Researcher: The target is ribosome hibernation promoting factor from Anaeromyxobacter: MQVNITFRHLEPTEALKSHVKGRVEHVQRYIDRPSEAHAVLHVENLDHHAEITVKAGRFLLRGTARSADMYASIDQAADKIERQLKKHKEKLTNHYKSNGTPAPWAPVDVRHDVLDILEHPERPSHRVVKSKKFQARAMSVDEAILQLELLDAKFYVFQNAEDRAVNVVYRRDDGGFGLIEARPS

The starting nanobody, numbered sequentially along its chain, is: QVQLQESGGGLVQAGGSLRLSCAASGRTSDILAMGWFRQAPGKEREFVAAISSYSDYAKYVDSVKGRFTISRDNSKNTVYLEMNSLKPEDTAVYYCGASERSFYYALDPSNYDYWGQGTQVTVSS

Predicted complex (target, then binder):
Amino acid sequence: MQVNITFRHLEPTEALKSHVKGRVEHVQRYIDRPSEAHAVLHVENLDHHAEITVKAGRFLLRGTARSADMYASIDQAADKIERQLKKHKEKLTNHYKSNGTPAPWAPVDVRHDVLDILEHPERPSHRVVKSKKFQARAMSVDEAILQLELLDAKFYVFQNAEDRAVNVVYRRDDGGFGLIEARPS
Amino acid sequence: QVQLQESGGGLVQAGGSLRLSCAASGRTSDILAMGWFRQAPGKEREFVAAISSYSDYAKYVDSVKGRFTISRDNSKNTVYLEMNSLKPEDTAVYYCGASERSFYYALDPSNYDYWGQGTQVTVSS
Repeated sequence: MQVNITFRHLEPTEALKSHVKGRVEHVQRYIDRPSEAHAVLHVENLDHHAEITVKAGRFLLRGTARSADMYASIDQAADKIERQLKKHKEKLTNHYKSNGTPAPWAPVDVRHDVLDILEHPERPSHRVVKSKKFQARAMSVDEAILQLELLDAKFYVFQNAEDRAVNVVYRRDDGGFGLIEARPS
Repeated sequence: QVQLQESGGGLVQAGGSLRLSCAASGRTSDILAMGWFRQAPGKEREFVAAISSYSDYAKYVDSVKGRFTISRDNSKNTVYLEMNSLKPEDTAVYYCGASERSFYYALDPSNYDYWGQGTQVTVSS
């Protein structure tokens, strides 16, 4: 498995690199083909944050954790990914085997901005603090729900495979899922 | 299943050294941590040291820091405990444990799935 590691506000060490690579190597055992992983490690206000992302076929799995100990945060983040691979083994195996036919139509470009709200009554009240661009992938609603769970995310933007409409699946506060469809009228 | 075999215990004078070995056999590929615990008569099993199976990260109980070193030889599926500057209070049965849980959980004996039979370490004055 290819493992890339990003350190932010934290001195890189071979001990941390080895720990991430070694733990992620054990996750590979639940993925039946070569894959890649990316870990982002950073420290903020004595919180050690680890974010690990693993590609498994067409799906992306993400685990995050924070604690007072970076090694613990790495382990907890990887444990979440391993748990999702085990929980969804049958679904992931079936989608791995069918992940070879691209969608017949063009992807949809999406920009996701994270905003900060400024407390200044006489000026614009926001600024962009993070911006991310990606393509809304074509998939079924069921695949999008799975992808949302594997990312441990609040929402996921995709192109519905049945009609090319842009959809958003999201987590409800009650633990269920919601679906938003956007269509021209 | 995993089987653990400790060796290297014995009688030693205070200030002396011992090296404990724990050889793992069977289905060891699922083991994520290995550790040493000890139990003195009338006391509960206490944590001594643990090492990650996937990195060189290790932790020790404070009373043995600087004196004990845990290490691993993956080619032999064996974990070692080098014990230096031994004290009479180090006298105990030393148990090797193996856990299928990540290293974060390896300080608590209840998170260990496999145990060896123990090896006696006696430190005389």

Modeller: Every structure and binding outcome here is a prediction, with no measured affinity behind it.

Researcher: The first mutant pairs A33->T in CDR1 with Y105->E in CDR3. A33 has no steady target contact, and Y105 only grazes the target's D79. How does it compare with the start?

Modeller: It ranks better and becomes the incumbent. T33 also lacks a steady contact, while E105 sits near D79, a normally unfavorable meeting of negative charges. Elsewhere, the binder's Y57 gains a hydrogen bond to the target's D69, and its S102 gains one to the target's R23. The benefit may be indirect, and neither replacement can be credited alone.

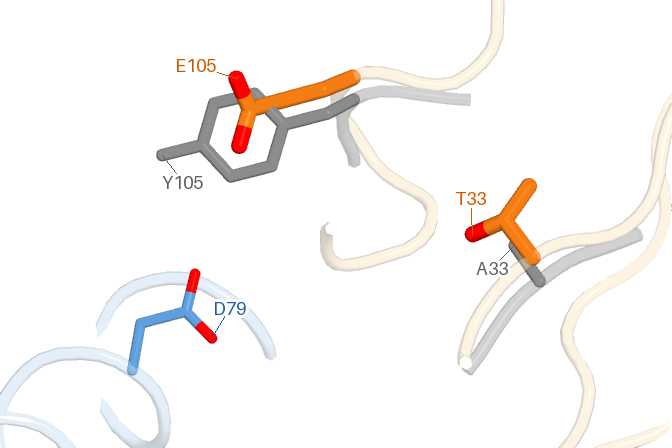
Y105->E and A33->T with target D79, showing old side chains in gray, new ones in orange and target residues in blue. Throughout, dashed lines are the polar contacts of just the one model drawn; the text goes by what most predictions agree on, which may be fewer bonds.

Researcher: Next come F103->L, A106->G and D108->N, all in CDR3. F103 brushes the target's D75, and the other two make no lasting contact.

Modeller: Predicted affinity is higher, so all three are carried into the new incumbent. L103 still only brushes D75, and G106 and N108 have no steady partners. The contacts do not explain the gain.

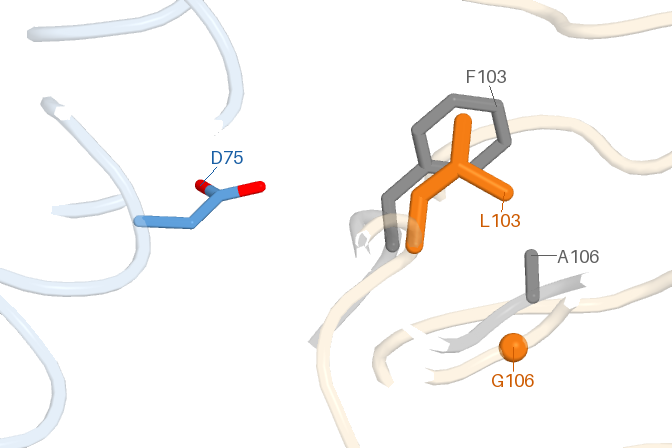
F103->L and A106->G with target D75.

Researcher: What about L32->P, Y54->F and S102->D? L32 in CDR1 rests against the target's H26. Y54 in CDR2 lies against the target's H19, G22, R23 and H26 and hydrogen-bonds to D75. S102 in CDR3 touches D75 and hydrogen-bonds to D79.

Modeller: This mutant ranks far worse, and its position on the target is too uncertain to assign contacts. Phenylalanine lacks the hydroxyl that can bond to D75, aspartate brings negative charge toward two acidic residues, and proline constrains the backbone. Any of these could contribute.

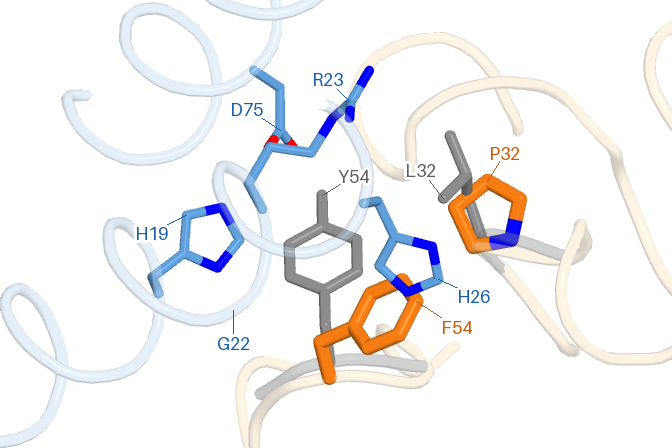
Y54->F and L32->P, overlaid on the earlier pose, with target H19, G22, R23, H26 and D75.

Researcher: Take D30->A, S52->R and S102->W. D30 in CDR1 forms a salt bridge with the target's R29, S52 in CDR2 skims its H19, and S102 bonds to its D79.

Modeller: Computed binding drops sharply, and no reliable placement emerges. Alanine cannot make the salt bridge, and two small serines give way to bulky side chains. Lost charge pairing and crowding are both plausible causes.

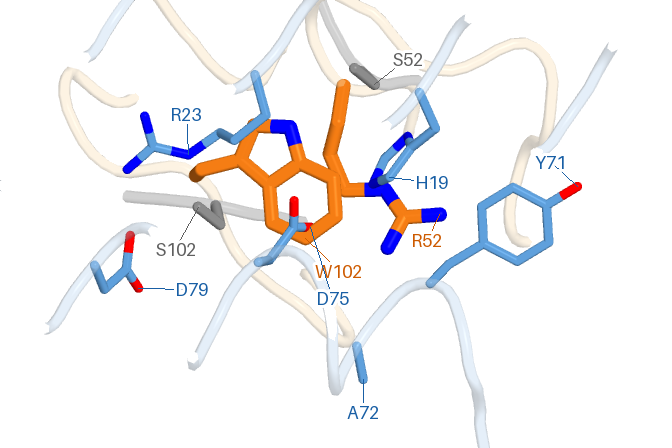
S102->W and S52->R, overlaid on the earlier pose, with target H19, R23, D75 and D79.

Researcher: And D30->G alone, at the position that pairs with the target's R29?

Modeller: It is predicted to bind much more weakly. G30 makes only glancing contact with R29, and the salt bridge is gone. As a single replacement, this shows that D30 matters in the model, probably because its carboxylate complements the positive arginine. Glycine may also loosen the loop.

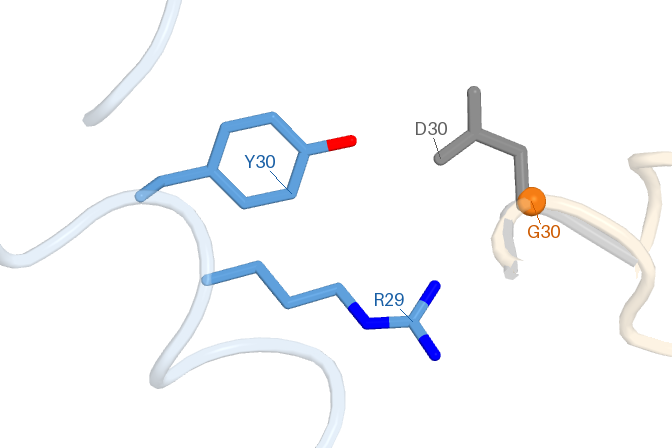
D30->G with target R29 and Y30.

Researcher: Now I31->W, S52->N and S102->D. I31 in CDR1 lightly touches the target's H26, S52 does the same to H19, and S102 sits against D75 while bonding to D79.

Modeller: The mutant ranks far below the incumbent, with no dependable binding geometry. Both mutants containing D102 fare badly, which fits repulsion from the target's aspartates. Each has other replacements, though, and here the bulk of W31 is another suspect.

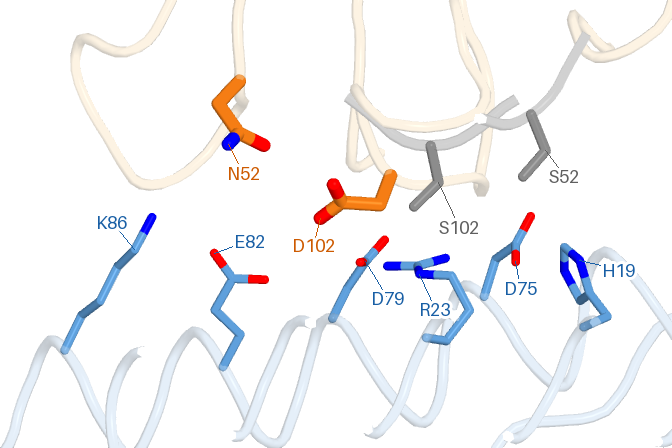
S102->D and S52->N with target H19, R23, D75 and D79.

Researcher: How does D30->W do with Y54->H? D30 pairs with the target's R29, and Y54 covers the patch from H19 to H26 while bonding to D75.

Modeller: Predicted affinity is far lower, and the arrangement of the complex is unresolved. Tryptophan has no negative charge to offer R29. Histidine keeps a ring but is shorter than tyrosine, so it may not span the patch and reach D75.

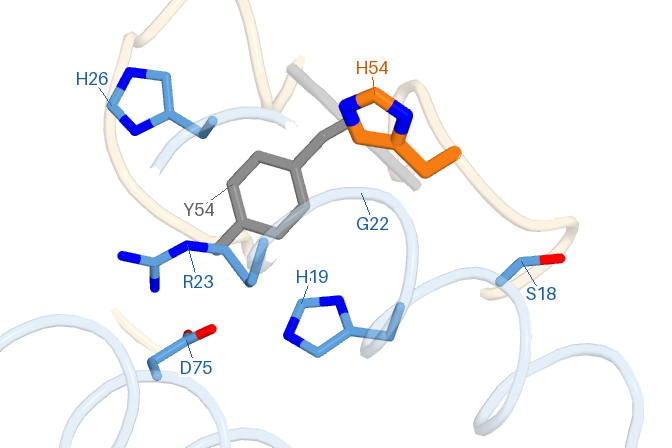
Y54->H with target H19, G22, R23, H26 and D75.

Researcher: Consider S29->F with G106->S. The binder's S29, in CDR1, hydrogen-bonds to the target's R29, including through the backbone. G106 has no steady contact.

Modeller: This pair ranks much worse, and the model cannot settle on a placement. Phenylalanine's side chain cannot hydrogen-bond as serine's does, which seems the more direct explanation. An effect of S106 on the shape of CDR3 remains possible.

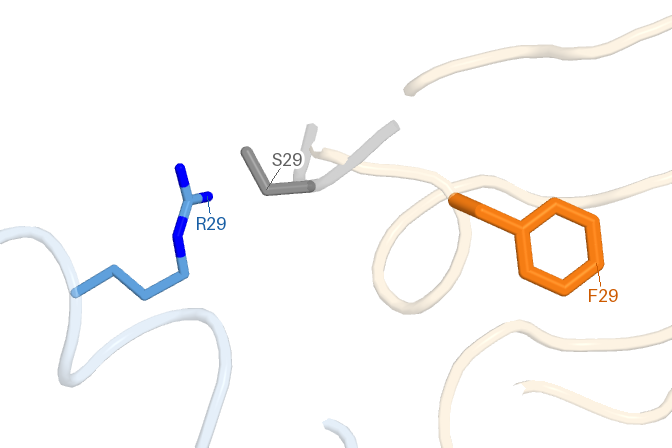
S29->F, overlaid on the earlier pose, with target R29.

Researcher: What happens with Y104->I? This CDR3 tyrosine lies along the target's A72, D75, Q76 and D79, and hydrogen-bonds to D79.

Modeller: Computed binding goes down. I104 keeps only the contact with A72. A short, branched hydrocarbon seems adequate for that alanine, but it lacks the broad ring and hydroxyl that suit the polar remainder of this helical surface.

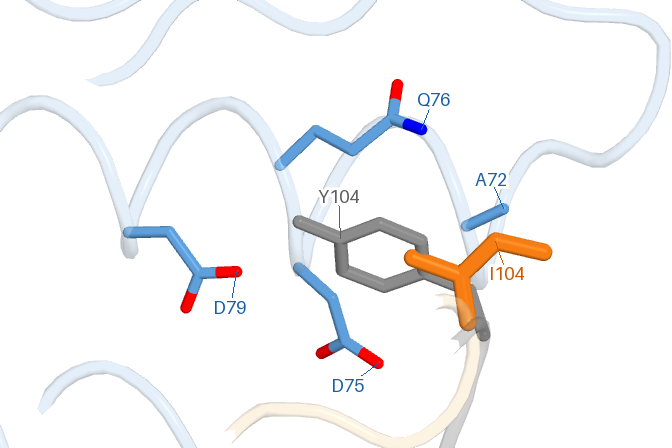
Y104->I with target A72, D75, Q76 and D79.

Researcher: Next are Y54->P and Y57->S in CDR2. Y54 contacts the target's H19, G22, R23, H26 and D75. Y57 leans on its H19 and Y71 and hydrogen-bonds to D69.

Modeller: Together they rank far worse, leaving no trustworthy picture of the complex. Two rings that flank H19 are removed at once. Neither small substitute is likely to cover the same surface, and proline may also distort the loop.

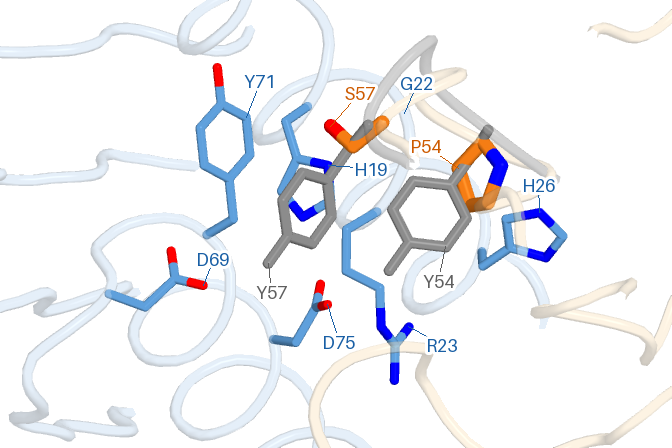
Y54->P and Y57->S, overlaid on the earlier pose, with target H19, R23, D69, Y71 and D75.

Researcher: Suppose we combine S29->Q, K59->H and Y104->H. S29 bonds to the target's R29, K59 in CDR2 now just grazes its D69, and Y104 spans A72 to D79.

Modeller: Binding is predicted to be much weaker, and the contacts cannot be read reliably. Glutamine and histidine can both hydrogen-bond, but their reach differs from that of serine and tyrosine. Polarity alone may be insufficient, though the three effects cannot be separated.

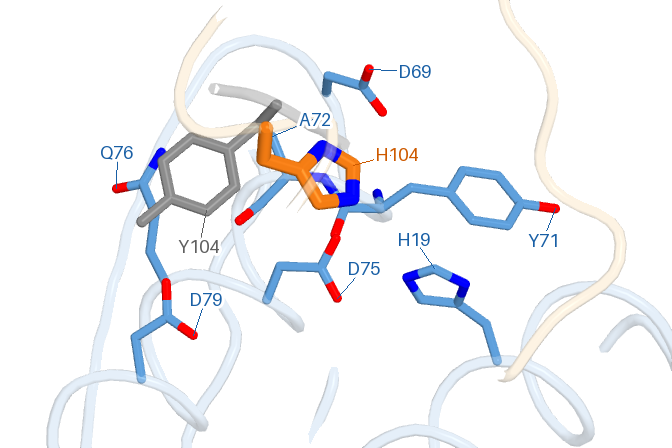
Y104->H, overlaid on the earlier pose, with target A72, D75, Q76 and D79.

Researcher: What about Y54->R by itself? The tyrosine lies over the target's H19, G22, R23 and H26 and bonds to D75.

Modeller: Predicted affinity falls steeply, with no well-defined docking position. Arginine could in principle pair with D75, but it would also bring positive charge near R23. Since glycine leaves an open spot on the helix at G22, I infer that a flat, neutral ring suits this site, with a hydroxyl for D75.

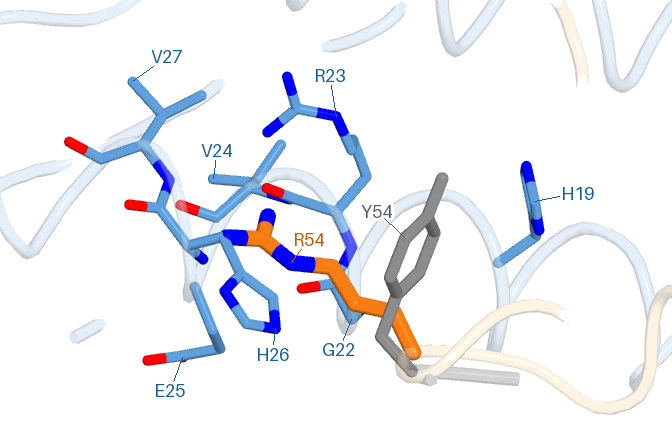
Y54->R, overlaid on the earlier pose, with target H19, G22, R23 and H26.

Researcher: Now D30->W with S102->N. D30 has its salt bridge to the target's R29, and S102 touches D75 and bonds to D79.

Modeller: That ranks far worse. W30 lies against the target's R29 and Y30, while N102 touches D75 and hydrogen-bonds to both R23 and D79. The new contacts look reasonable, yet they apparently fail to make up for the salt bridge. That fits the result for glycine at 30, although N102 may have its own cost.

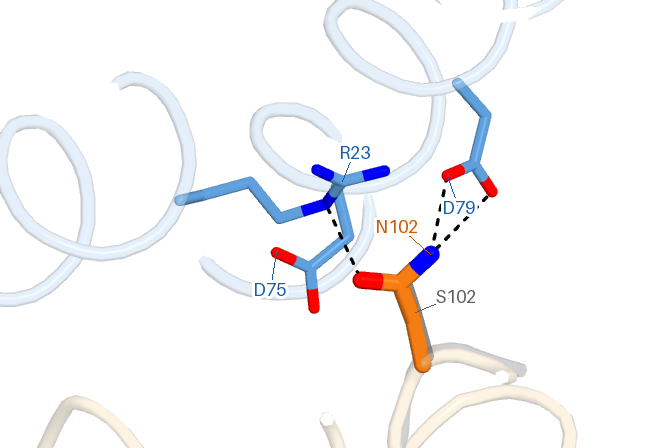
S102->N with target R23, D75 and D79.

Researcher: And D30->Y with S102->N, changing the same partners of the target's R29 and D79?

Modeller: Computed binding is again far lower, this time without a credible placement. Tyrosine offers a hydroxyl but no negative charge, so the missing salt bridge is once more a likely cause.

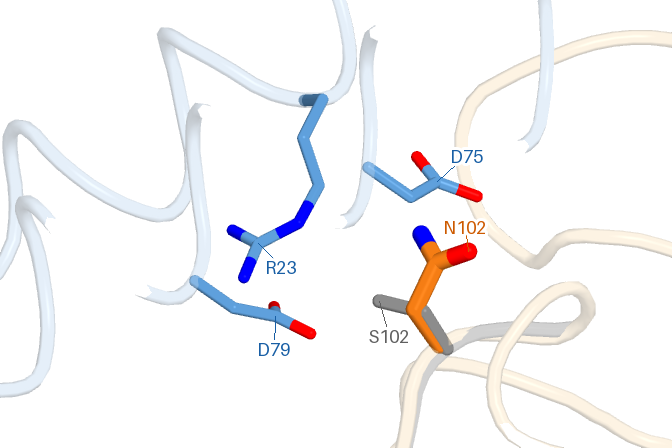
S102->N, overlaid on the earlier pose, with target R23, D75 and D79.

Researcher: Take Y57->H, L103->S and Y104->R. Y57 contacts the target's H19, Y71 and D69, L103 skims D75, and Y104 covers A72, D75, Q76 and D79.

Modeller: The mutant ranks much worse, and where it would sit is unclear. Arginine might seem a match for the acidic surface, but any such benefit does not rescue this combination. Losing both tyrosines' packing and hydrogen bonds is a plausible reason.

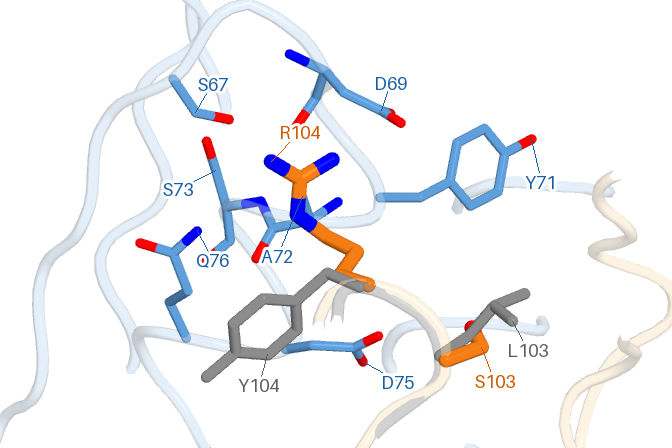
Y104->R and L103->S, overlaid on the earlier pose, with target A72, D75 and Q76.

Researcher: How about D30->L and Y104->D? D30 pairs with the target's R29, and Y104 lies along the helix bearing D75 and D79.

Modeller: It is predicted to bind far more weakly, with no convincing orientation on the target. Leucine cannot form a salt bridge, and D104 would trade a broad ring for a short acid facing other acids. Both probably hurt.

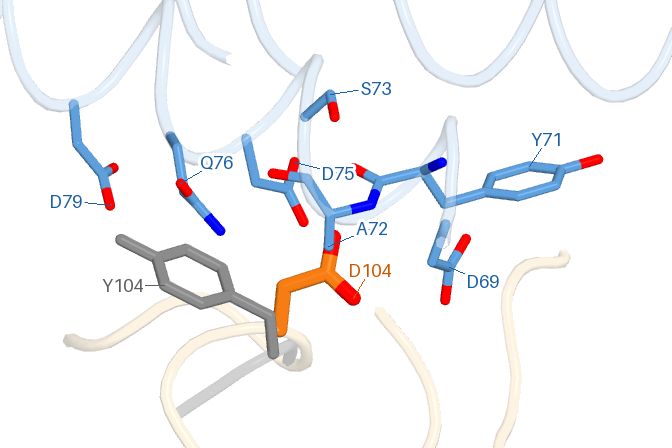
Y104->D, overlaid on the earlier pose, with target A72, D75, Q76 and D79.

Researcher: What does S52->T do? This CDR2 serine makes only slight contact with the target's H19.

Modeller: Predicted affinity is higher, making this the new incumbent. T52 still only skims H19, but the binder's L32 gains contact with the target's R23. Threonine keeps the hydroxyl and adds a methyl group, which may subtly adjust the neighboring loops, so the gain looks indirect.

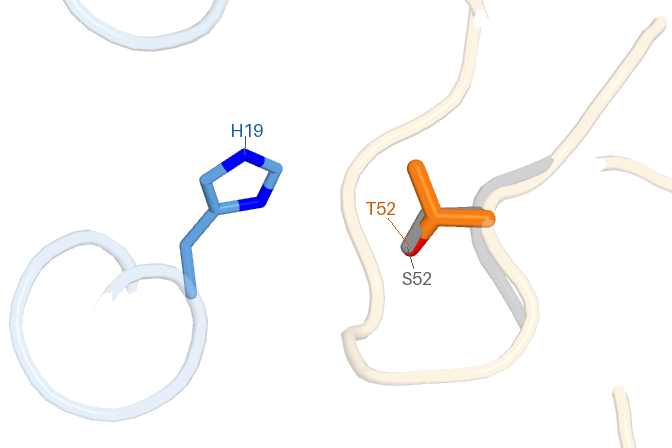
S52->T with target H19.

Researcher: Which design is best overall?

Modeller: That last mutant, carrying A33->T, S52->T, F103->L, Y105->E, A106->G and D108->N. It ranks far better than the start, and its modelled interface is moderately confident. Its sequence is: QVQLQESGGGLVQAGGSLRLSCAASGRTSDILTMGWFRQAPGKEREFVAAITSYSDYAKYVDSVKGRFTISRDNSKNTVYLEMNSLKPEDTAVYYCGASERSLYEGLNPSNYDYWGQGTQVTVSS

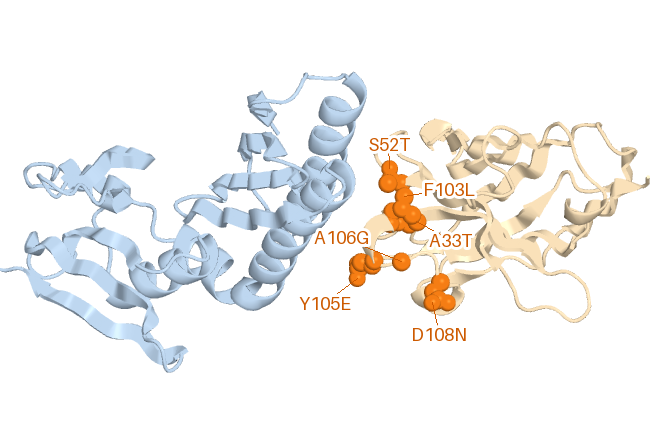
The final complex, with the target pale blue, the binder pale orange and side chains that differ from the start as orange spheres.

Researcher: So what does this target want from a binder?

Modeller: The predictions favor an acid at binder position 30 facing the target's R29, and tyrosines at 54 and 104. Y54 covers the target's H19, G22 and R23 and bonds to D75, while Y104 lies along A72, D75, Q76 and D79 and bonds to D79. Single replacements support the importance of all three.

Around them, the modelled interface uses small hydroxyl side chains, with S29 bonding to the target's R29, S55 to H19 and S102 to D79. L32 supplies hydrophobic contact with the target's R23 and H26, and Y57 lies against H19 and Y71 while bonding to D69. None of these is changed alone, so the evidence is weaker.

The predictions argue against removing the charge at 30 or replacing the contact tyrosines and, less firmly, against bulk or acid at 102. The favored changes all fall at positions with little or no direct contact, such as threonine at 52, and leave the central side chains in place.